Antibody substitutions against a Bacillota phosphoesterase

The target was a phosphoesterase from Bacillota, possibly a single domain of the full protein.

Target sequence: MRILVVSDTHGDVYSLQQAVLQQPKAEVIIHLGDGASEASDLKFQYPNKAVLQVRGNCDWGNSLPIFGIQTIEGKRFFFTHGHAYHAKSGMLSLVMAARENHADVLLFGHTHLAVTDYENGLYIMNPGTLSGSGCGRKTYGIVDITPAGIVTNIMNLR

Starting antibody Fv: VH: QVQLVQSGAEVKKPGSSVKVSCKASGGSFSSYTIIWVRQAPGQGLEWMGRIIPSVGNTNYAQKFQGRVTITADKSTTTAYMELSSLRSEDTAVYYCARGLDADIYSAIADWGQGTLVTVSS VL: DIQMTQSPSTLSASVGDRVTITCRASQSISNYLAWYQQKPGKAPKLLIYKASTLQSGVPSRFSGSGSGTEFTLTISSLQPDDFATYYCQQYRRSPFTFGQGTKLEIK

Here is the predicted structure of the unmutated complex.
């Protein structure tokens, strides 16, 4: 199972659509916030894919949850934008929340800094940003669930 | 022990809408998928759609896209299925159901009692 | 959409018989296959999930096998209570389609 992880699209509809087109085998798309409108449109464009969204700090006037907890192919995902967990100030609150929820995978955004990491049974990923506004490279994440385990990758859009 | 109790039978005219409720009790609600399946008289099972209540995400079978709306209220542990623009072919028993476990990719373990919706002129 | 095709559509058998129902997927679903039993006027009941795992409370005379595109449900010694319609379902890719059903008639 391939999971496409995107965040902080900030209205860049084109870059989001390109990430999905580069990963046609991804059956689950997780959008970590700050792009609620363009992420919601994916549900109509790809009705056979599961599109999971959480609310970022820039997502006003919607009913999206602050975090999600969901099992996908036997792996438990804790995913959030990260602003409610002070992600710009460090990882302590995020990792504690993920472990309290018995997560196998922690996904977060907000910092626009792509990272993959592994810590004592927990996979940690920030996919970076797909925004065109000035912070360097546009990136997204891939989580592959295989019989051998979890594989994470950061991908450049291009 | 999970129980799914559905709203009662309804008789509807063509062109109208129906909204069937599904109250869950005796288990977790928000971490499990809620599925809607229908069965026309003498026919097989037809998957209509599902909702993931924790994030509000829905998927619908293409046949129902644009006519069906599935929602969930976590505070009342109740799911709803609304089908609009009813036709005589929509006469069926409508089941709500819950996944076996919290996985998106889960078989169906718990079924409601069914709600007969009859669409007649 | 993944099409699920069951065979036979109707099966007549006697108490004590071994019966087999097959289910074919139009594309690979790995082991994401469930079997359900439905009696007239009742909601379906889960028998088998993950192609071969028996649901709690289901008699051991029921078994499932297969992976990829070909699957079987077997009842090793048919009992009167097994008169019902049987459905397969894939849950690998939305929409999670059902087979058309197999009506098992006890002769």
């Amino acid at each position: 199972m391939r999971i496409l992880v995107v965040s902080d699209t900030h209205g860049d509809v084109y870059s989001l659509q390109q990430a999905v087109l580069q990963q046609p085998k991804a059956e689950v798309i997780i959008h970590l916030g700050d792009g609620a409108s363009e992420a919601s449109d994916l549900k109509f464009q790809y009705p056979n894919k599961a599109v999971l969204q959480v609310r970022g700090n820039c997502d006003w006037g919607n009913s999206l949850p602050i975090f999600g907890i969901q099992t996908i192919e036997g792996k438990r995902f804790f995913f959030t934008h990260g602003h409610a967990y002070h992600a710009k100030s460090g990882m302590l609150s995020l990792v504690m929340a993920a472990r309290e929820n018995h997560a196998d995978v922690l996904l977060f955004g907000h910092t626009h800094l792509a990272v993959t990491d592994y810590e004592n049974g927990l996979y940690i990923m920030n996919p970076g940003t797909l925004s065109g506004s000035g912070c360097g490279r546009k990136t997204y994440g891939i989580v592959d669930i295989t019989p051998a385990g979890i594989v994470t990758n950061i991908m450049n859009l291009r | 022990q999970v129980q799914l109790v559905q709203s009662g039978a309804e008789v509807k005219k063509p062109g109208s809408s129906v909204k069937v409720s599904c109250k869950a009790s005796g288990g977790s609600f928000s971490s499990y998928t809620i599925i809607w399946v229908r069965q026309a008289p003498g026919q097989g099972l037809e998957w209509m759609g599902r909702i993931i209540p924790s994030v509000g995400n829905t998927n619908y079978a293409q046949k129902f896209q644009g006519r069906v709306t599935i929602t969930a209220d976590k505070s009342t542990t109740t799911a709803y299925m609304e089908l609009s623009s009813l036709r005589s072919e929509d006469t069926a028993v409508y089941y709500c159901a819950r996944g076996l476990d919290a996985d998106i990719y889960s078989a169906i373990a718990d079924w409601g009692q069914g709600t007969l919706v009859t669409v007649s002129s | 959409d993944i099409q699920m095709t069951q065979s036979p559509s109707t099966l007549s058998a006697s108490v004590g018989d071994r019966v087999t129902i097959t289910c074919r997927a139009s594309q690979s679903i790995s082991n994401y296959l469930a079997w359900y039993q439905q009696k007239p006027g009742k909601a379906p009941k889960l028998l088998i999930y993950k192609a071969s795992t028996l649901q709690s409370g289901v008699p051991s005379r029921f078994s499932g096998s297969g992976s990829g595109t070909e699957f079987t449900l077997t009842i090793s010694s048919l009992q009167p209570d097994d008169f019902a319609t049987y459905y397969c379902q894939q849950y690998r890719r939305s929409p999670f389609t059902f087979g058309q059903g197999t009506k098992l008639e006890i002769k």

The site spanned target strands carrying M1, V28, A50 to Q53, G68 to I72 and F79, a helix bearing F44, and loops containing E27, P47 to K49, P65, E73 and G74. Antibody residues are labelled heavy or light and numbered sequentially along each chain. All structures and outcomes here are a structural model's predictions, plausible but untested by experiment.

Step 1. Heavy S54→Y + light S94→D changed a CDR-H2 serine that grazed target P65, I69 and Q70, and a CDR-L3 serine that lay against target N48 and hydrogen-bonded to it through its backbone. The pair was predicted to destabilize the complex severely. No reliable pose emerged, so the added bulk and the added charge both remained suspects.

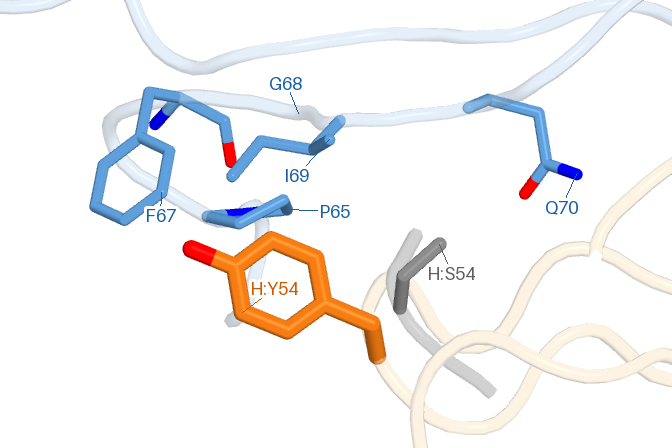
Heavy S54→Y overlaid on the earlier pose near target P65, I69 and Q70, with the old side chain gray, the new one orange and target residues blue. Throughout, dashed lines are the polar contacts of just the one model drawn; the text goes by what most predictions agree on, which may be fewer bonds.

Step 2. Heavy N59, in CDR-H2, hydrogen-bonded to the backbone of target P47, while light R93, in CDR-L3, rested on target E27. With heavy N59→L + light R93→L, the antibody was predicted to bind much worse. The leucines packed on target N48 and K49 and on E27, respectively, but light S94 lost its bond to N48 and heavy Y105 left target I72. Greasy side chains probably suited this polar patch poorly.

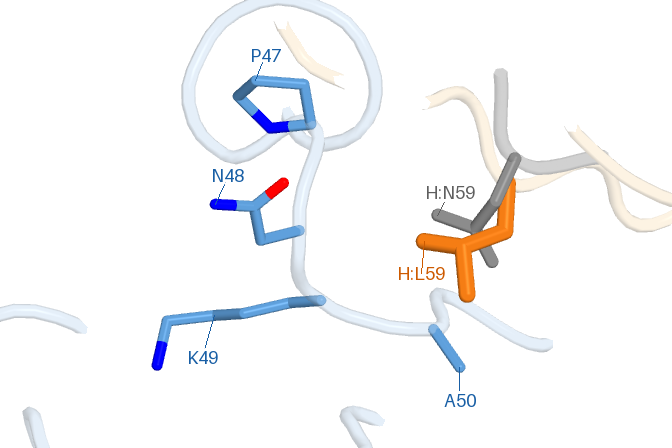
Heavy N59→L beside target P47, N48, K49 and A50.

Step 3. Heavy N59→L + light R93→H altered the same neighbours of target P47 and E27. Predicted binding was essentially unchanged, and the starting design was retained. Heavy L59 only skimmed the target and light S94 again lost its bond, but light H93 hydrogen-bonded to E27. Only light 93 differed from step 2, suggesting that this acid preferred a polar partner to leucine.

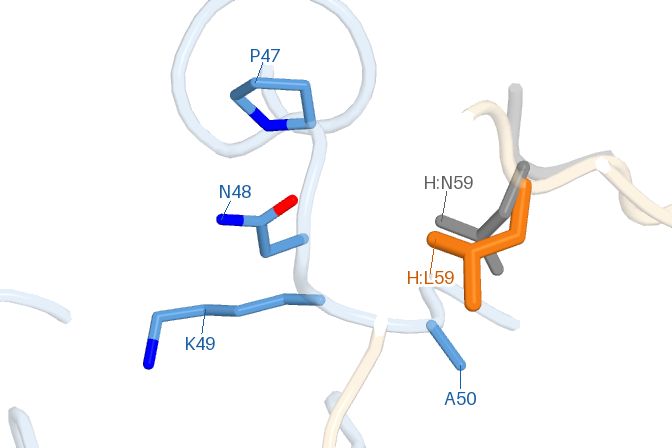
Heavy N59→L with target residues P47 to A50.

Step 4. Heavy R50→M + heavy D103→Q replaced a CDR-H2 arginine that just reached target A50 and a CDR-H3 aspartate that packed along target T71 to E73, hydrogen-bonding to the backbone of E73 and G74. A large destabilization of the complex was predicted. The model could not place the antibody with confidence, and the two lost charges could not be judged separately.

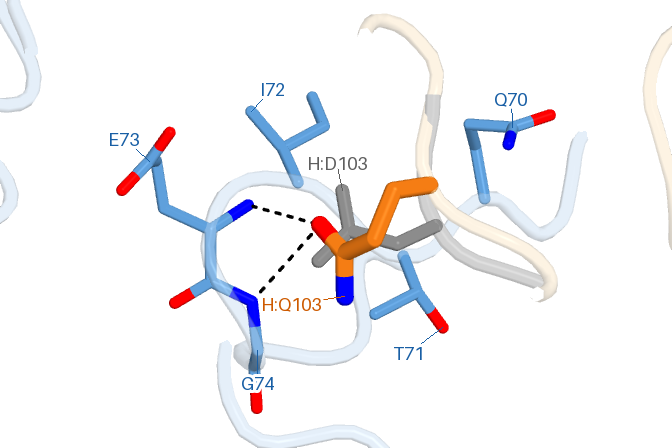
Heavy D103→Q alongside target Q70 to G74.

Step 5. Heavy I104, in CDR-H3, touched target Q70 and I72 and paired backbone to backbone with T71; light Y32, in CDR-L1, lay against target E73 and hydrogen-bonded to it. Heavy I104→L + light Y32→K was predicted to stabilize the complex and became the best design so far. The leucine kept the backbone pairing and the I72 contact, while the lysine formed a salt bridge with E73, although light R93 slipped off target E27. Charge pairing was an appealing explanation, but the leucine may also have contributed.

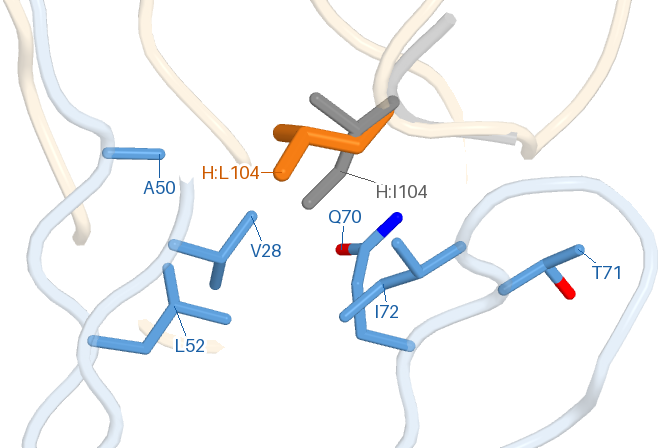
Heavy I104→L among target V28, A50, L52 and Q70 to I72.

Step 6. Heavy Y105→I exchanged the CDR-H3 ring that covered target M1, V28 and I72 for a smaller, branched side chain. This variant was predicted to bind worse. Isoleucine packed only on M1, apparently too short to span the hydrophobic patch. Heavy N59 gained a bond to the target K49 backbone, but light D1, R93 and S94 all lost interactions with target N48.

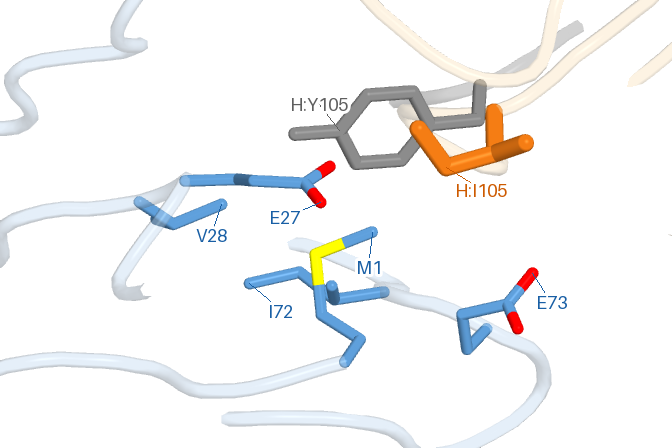
Heavy Y105→I facing target M1, V28 and I72.

Step 7. Heavy N59→D + heavy L104→N changed the residue bonded to the target P47 backbone and the one paired with T71 and packed on I72. Together they were predicted to destabilize the complex greatly, leaving no dependable pose. Aspartate cannot normally donate a hydrogen bond to a carbonyl, and asparagine is a poor partner for isoleucine, so either might have been responsible.

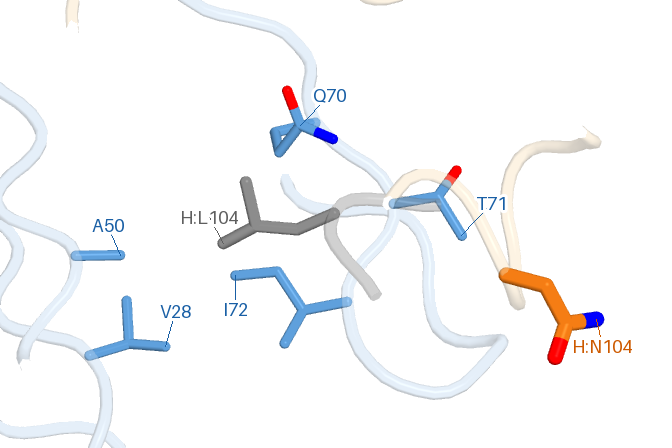
Heavy L104→N superimposed on the earlier pose near target Q70, T71 and I72.

Step 8. Heavy Y105→W put a larger ring where tyrosine met target M1, V28 and I72. The result was predicted to bind worse than the best design so far. Tryptophan kept those neighbours and reached target E27 too, but light S94 stopped packing on target N48. With isoleucine also disfavoured, this position seemed to need a particular fit, which extra surface did not improve.

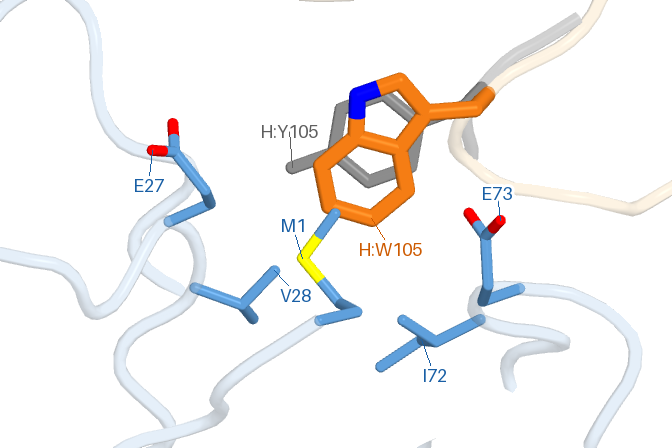
Heavy Y105→W beside target M1, E27, V28 and I72.

Step 9. Heavy D103 lay on target T71 and I72 and bonded to the backbone of E73 and G74. The single substitution heavy D103→V was predicted to destabilize the complex badly. No convincing pose remained. Valine has no polar atoms in its side chain, so it presumably could not replace a carboxylate nestled against the loop's backbone amides.

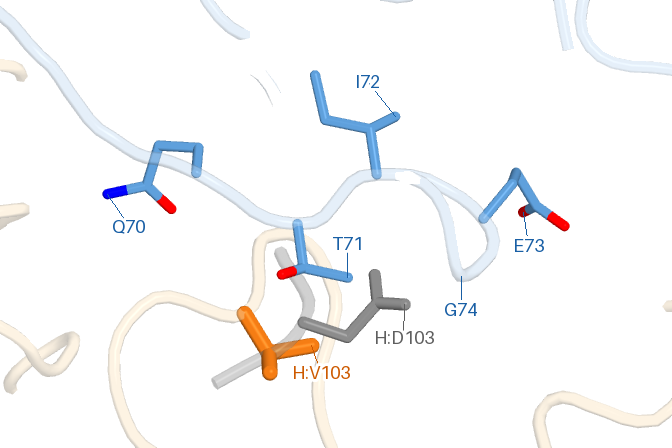
Heavy D103→V next to target T71, I72, E73 and G74.

Step 10. Heavy I52→L + light P95→N involved marginal contacts, from CDR-H2 to target L52 and Q70 and from CDR-L3 to target N48. The pair was predicted to leave stability about the same and was not kept. The leucine remained peripheral, while the asparagine bonded to the target P47 backbone and packed on N48. Light D1 and S94 lost their hold on N48 as new bonds formed to the target K49 and A50 backbone, so gains and losses may have cancelled.

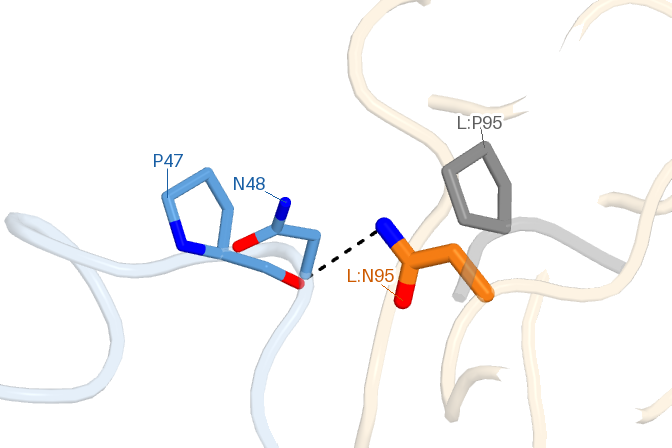
Light P95→N near target P47 and N48.

Step 11. Heavy R50→T shortened and neutralized the arginine that brushed target A50. The antibody was predicted to bind far worse, and its position became uncertain. So faint a contact did not explain this; the arginine may instead have supported the antibody's own loops.

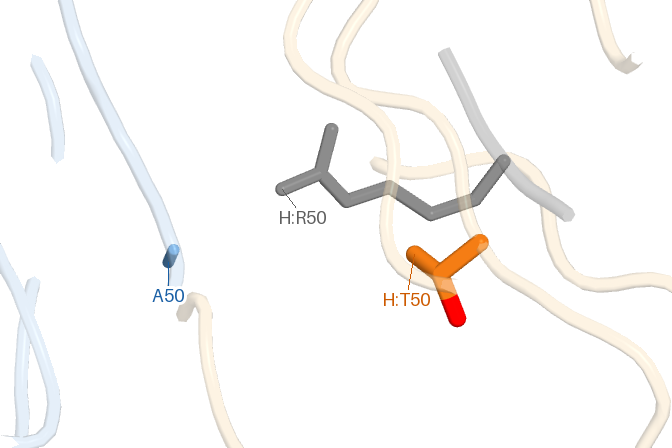
Heavy R50→T with target A50.

Step 12. In CDR-H3, heavy G99 had no consistent target contact, and heavy A102 hydrogen-bonded through its backbone to target Q70. Heavy G99→S + heavy A102→K was predicted to bind better, and both were carried forward. The serine stayed off the target, the lysine kept the same backbone bond, and heavy V55 eased away from target P65. The contacts left the gain unexplained, though a stiffer loop or a more favourable overall charge was possible.

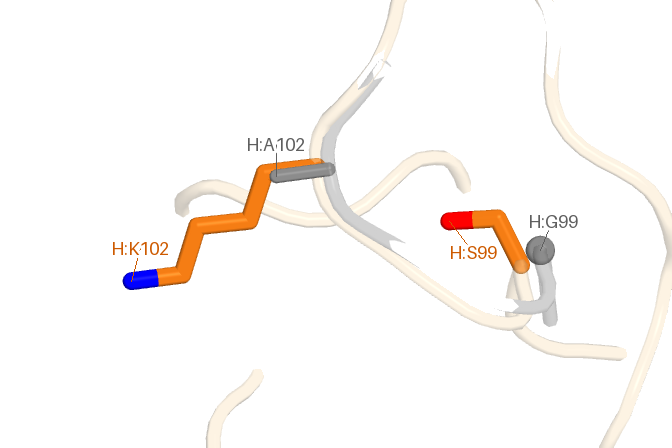
Heavy G99→S + heavy A102→K, with no target residue close enough to draw.

Step 13. Light R93→A + light S94→G trimmed two residues that lay against target N48; the arginine by now formed a salt bridge with target E27, and the serine's backbone bonded to N48. This was predicted to destabilize the complex. Both replacements merely grazed the target loop, and the salt bridge and hydrogen bond disappeared, which probably accounted for the decline.

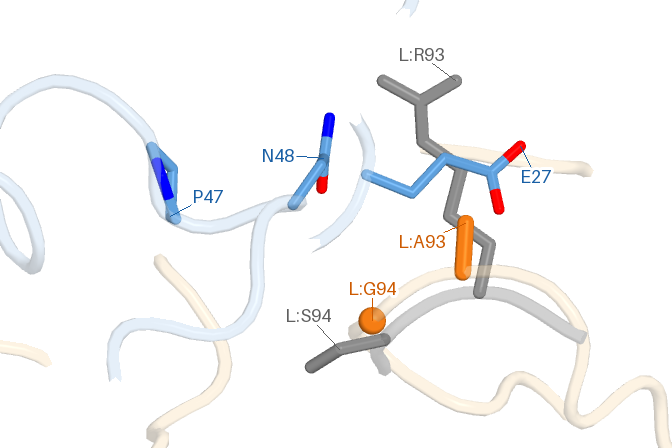
Light R93→A + light S94→G opposite target E27, P47 and N48.

Step 14. Heavy N57, in CDR-H2, bonded to the target V51 backbone and packed on L52, while heavy D103 held the backbone of target E73 and G74. Much worse binding was predicted for heavy N57→K + heavy D103→T. The model settled on no trustworthy pose. Losing the aspartate could have sufficed, given step 9, so the lysine's effect remained unknown.

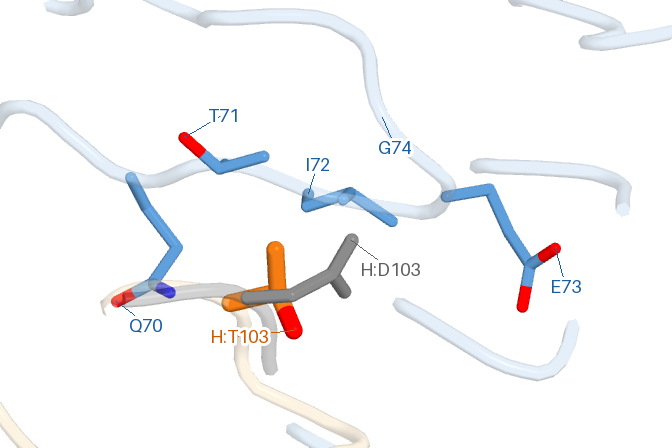
Heavy D103→T placed on the earlier pose beside target Q70 to G74.

Step 15. Light R92→P changed a CDR-L3 residue that had begun in a salt bridge with target E27 but now only skirted it and M1. The substitution was predicted to destabilize the complex sharply. Proline still grazed E27, and the contacts offered little explanation. Its ring may have constrained the loop that presented light R93 and S94.

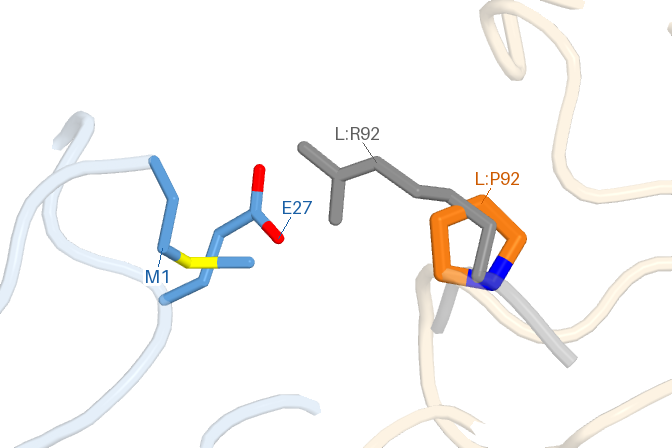
Light R92→P near target M1 and E27.

Step 16. Heavy D103→Q + light K32→H altered both the aspartate bonded to the target E73 and G74 backbone and the lysine paired with E73's side chain. This design was predicted to bind far worse. Glutamine kept the backbone bonds but stopped packing on target I72, and histidine offered E73 a hydrogen bond in place of the salt bridge. Light R93 also lost its bridge to target E27, and heavy Q65 left target F44. Hydrogen bonds alone seemed insufficient here, although neither substitution could be singled out.

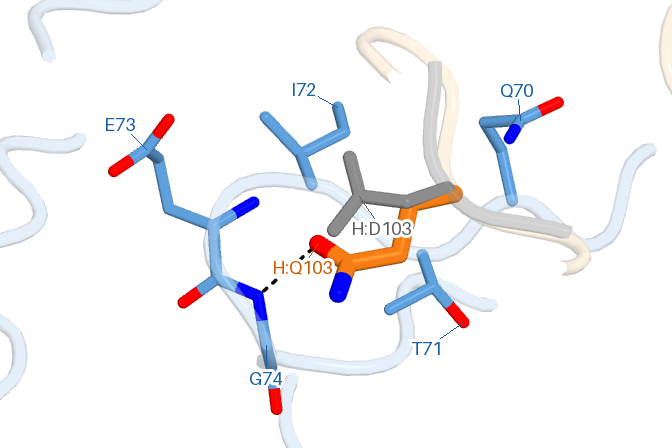
Heavy D103→Q against the target segment from Q70 to G74.

Step 17. Heavy V55→L lengthened a CDR-H2 side chain that lay loosely near target Q53, P65, G68, I69 and F79. It was predicted to stabilize the complex and was kept. Leucine packed on G68 and F79, its extra reach probably filling the space left beside the glycine and meeting the aromatic ring.

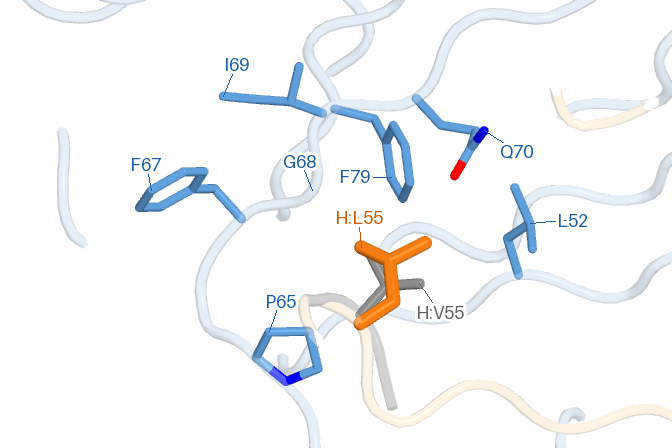
Heavy V55→L among target P65, G68, I69 and F79.

The best design overall carried heavy V55→L + heavy G99→S + heavy A102→K + heavy I104→L + light Y32→K. It was predicted to bind far better than the starting antibody, with a confidently modelled interface.

Final design: VH: QVQLVQSGAEVKKPGSSVKVSCKASGGSFSSYTIIWVRQAPGQGLEWMGRIIPSLGNTNYAQKFQGRVTITADKSTTTAYMELSSLRSEDTAVYYCARSLDKDLYSAIADWGQGTLVTVSS VL: DIQMTQSPSTLSASVGDRVTITCRASQSISNKLAWYQQKPGKAPKLLIYKASTLQSGVPSRFSGSGSGTEFTLTISSLQPDDFATYYCQQYRRSPFTFGQGTKLEIK

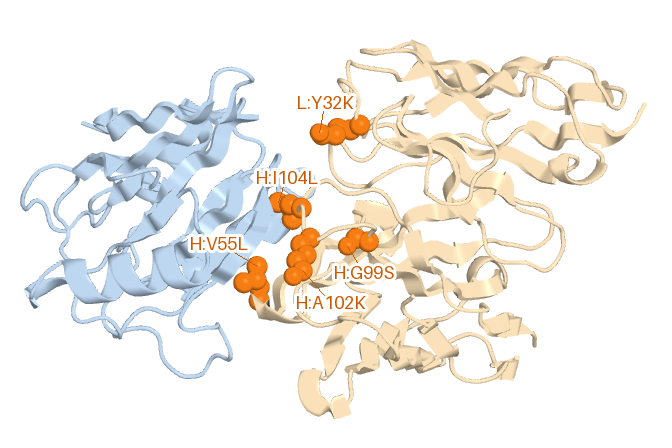
The whole final complex, with the target pale blue, the antibody pale orange and the substituted side chains as orange spheres.

For this target, the predictions favoured a CDR-H3 running along target Q70 to G74, with backbone bonds from heavy 102 and 104 and an aspartate at heavy 103. The hydrophobic patches were best served by leucine at heavy 55 against target G68 and F79, leucine at heavy 104 against I72, and tyrosine at heavy 105 over M1, V28 and I72. Target E73 and E27 suited positive partners at light 32 and 93. Asparagines at heavy 57 and 59 met exposed target backbone, and light S94 held target N48. Serine at heavy 99 and lysine at heavy 102 helped as a pair, for unclear reasons.

The predictions argued against replacing heavy D103, resizing heavy Y105, putting leucine at light 93, or trimming light 93 and 94 together. They also favoured keeping heavy R50 and avoiding proline at light 92, even though both positions made little direct contact with the target.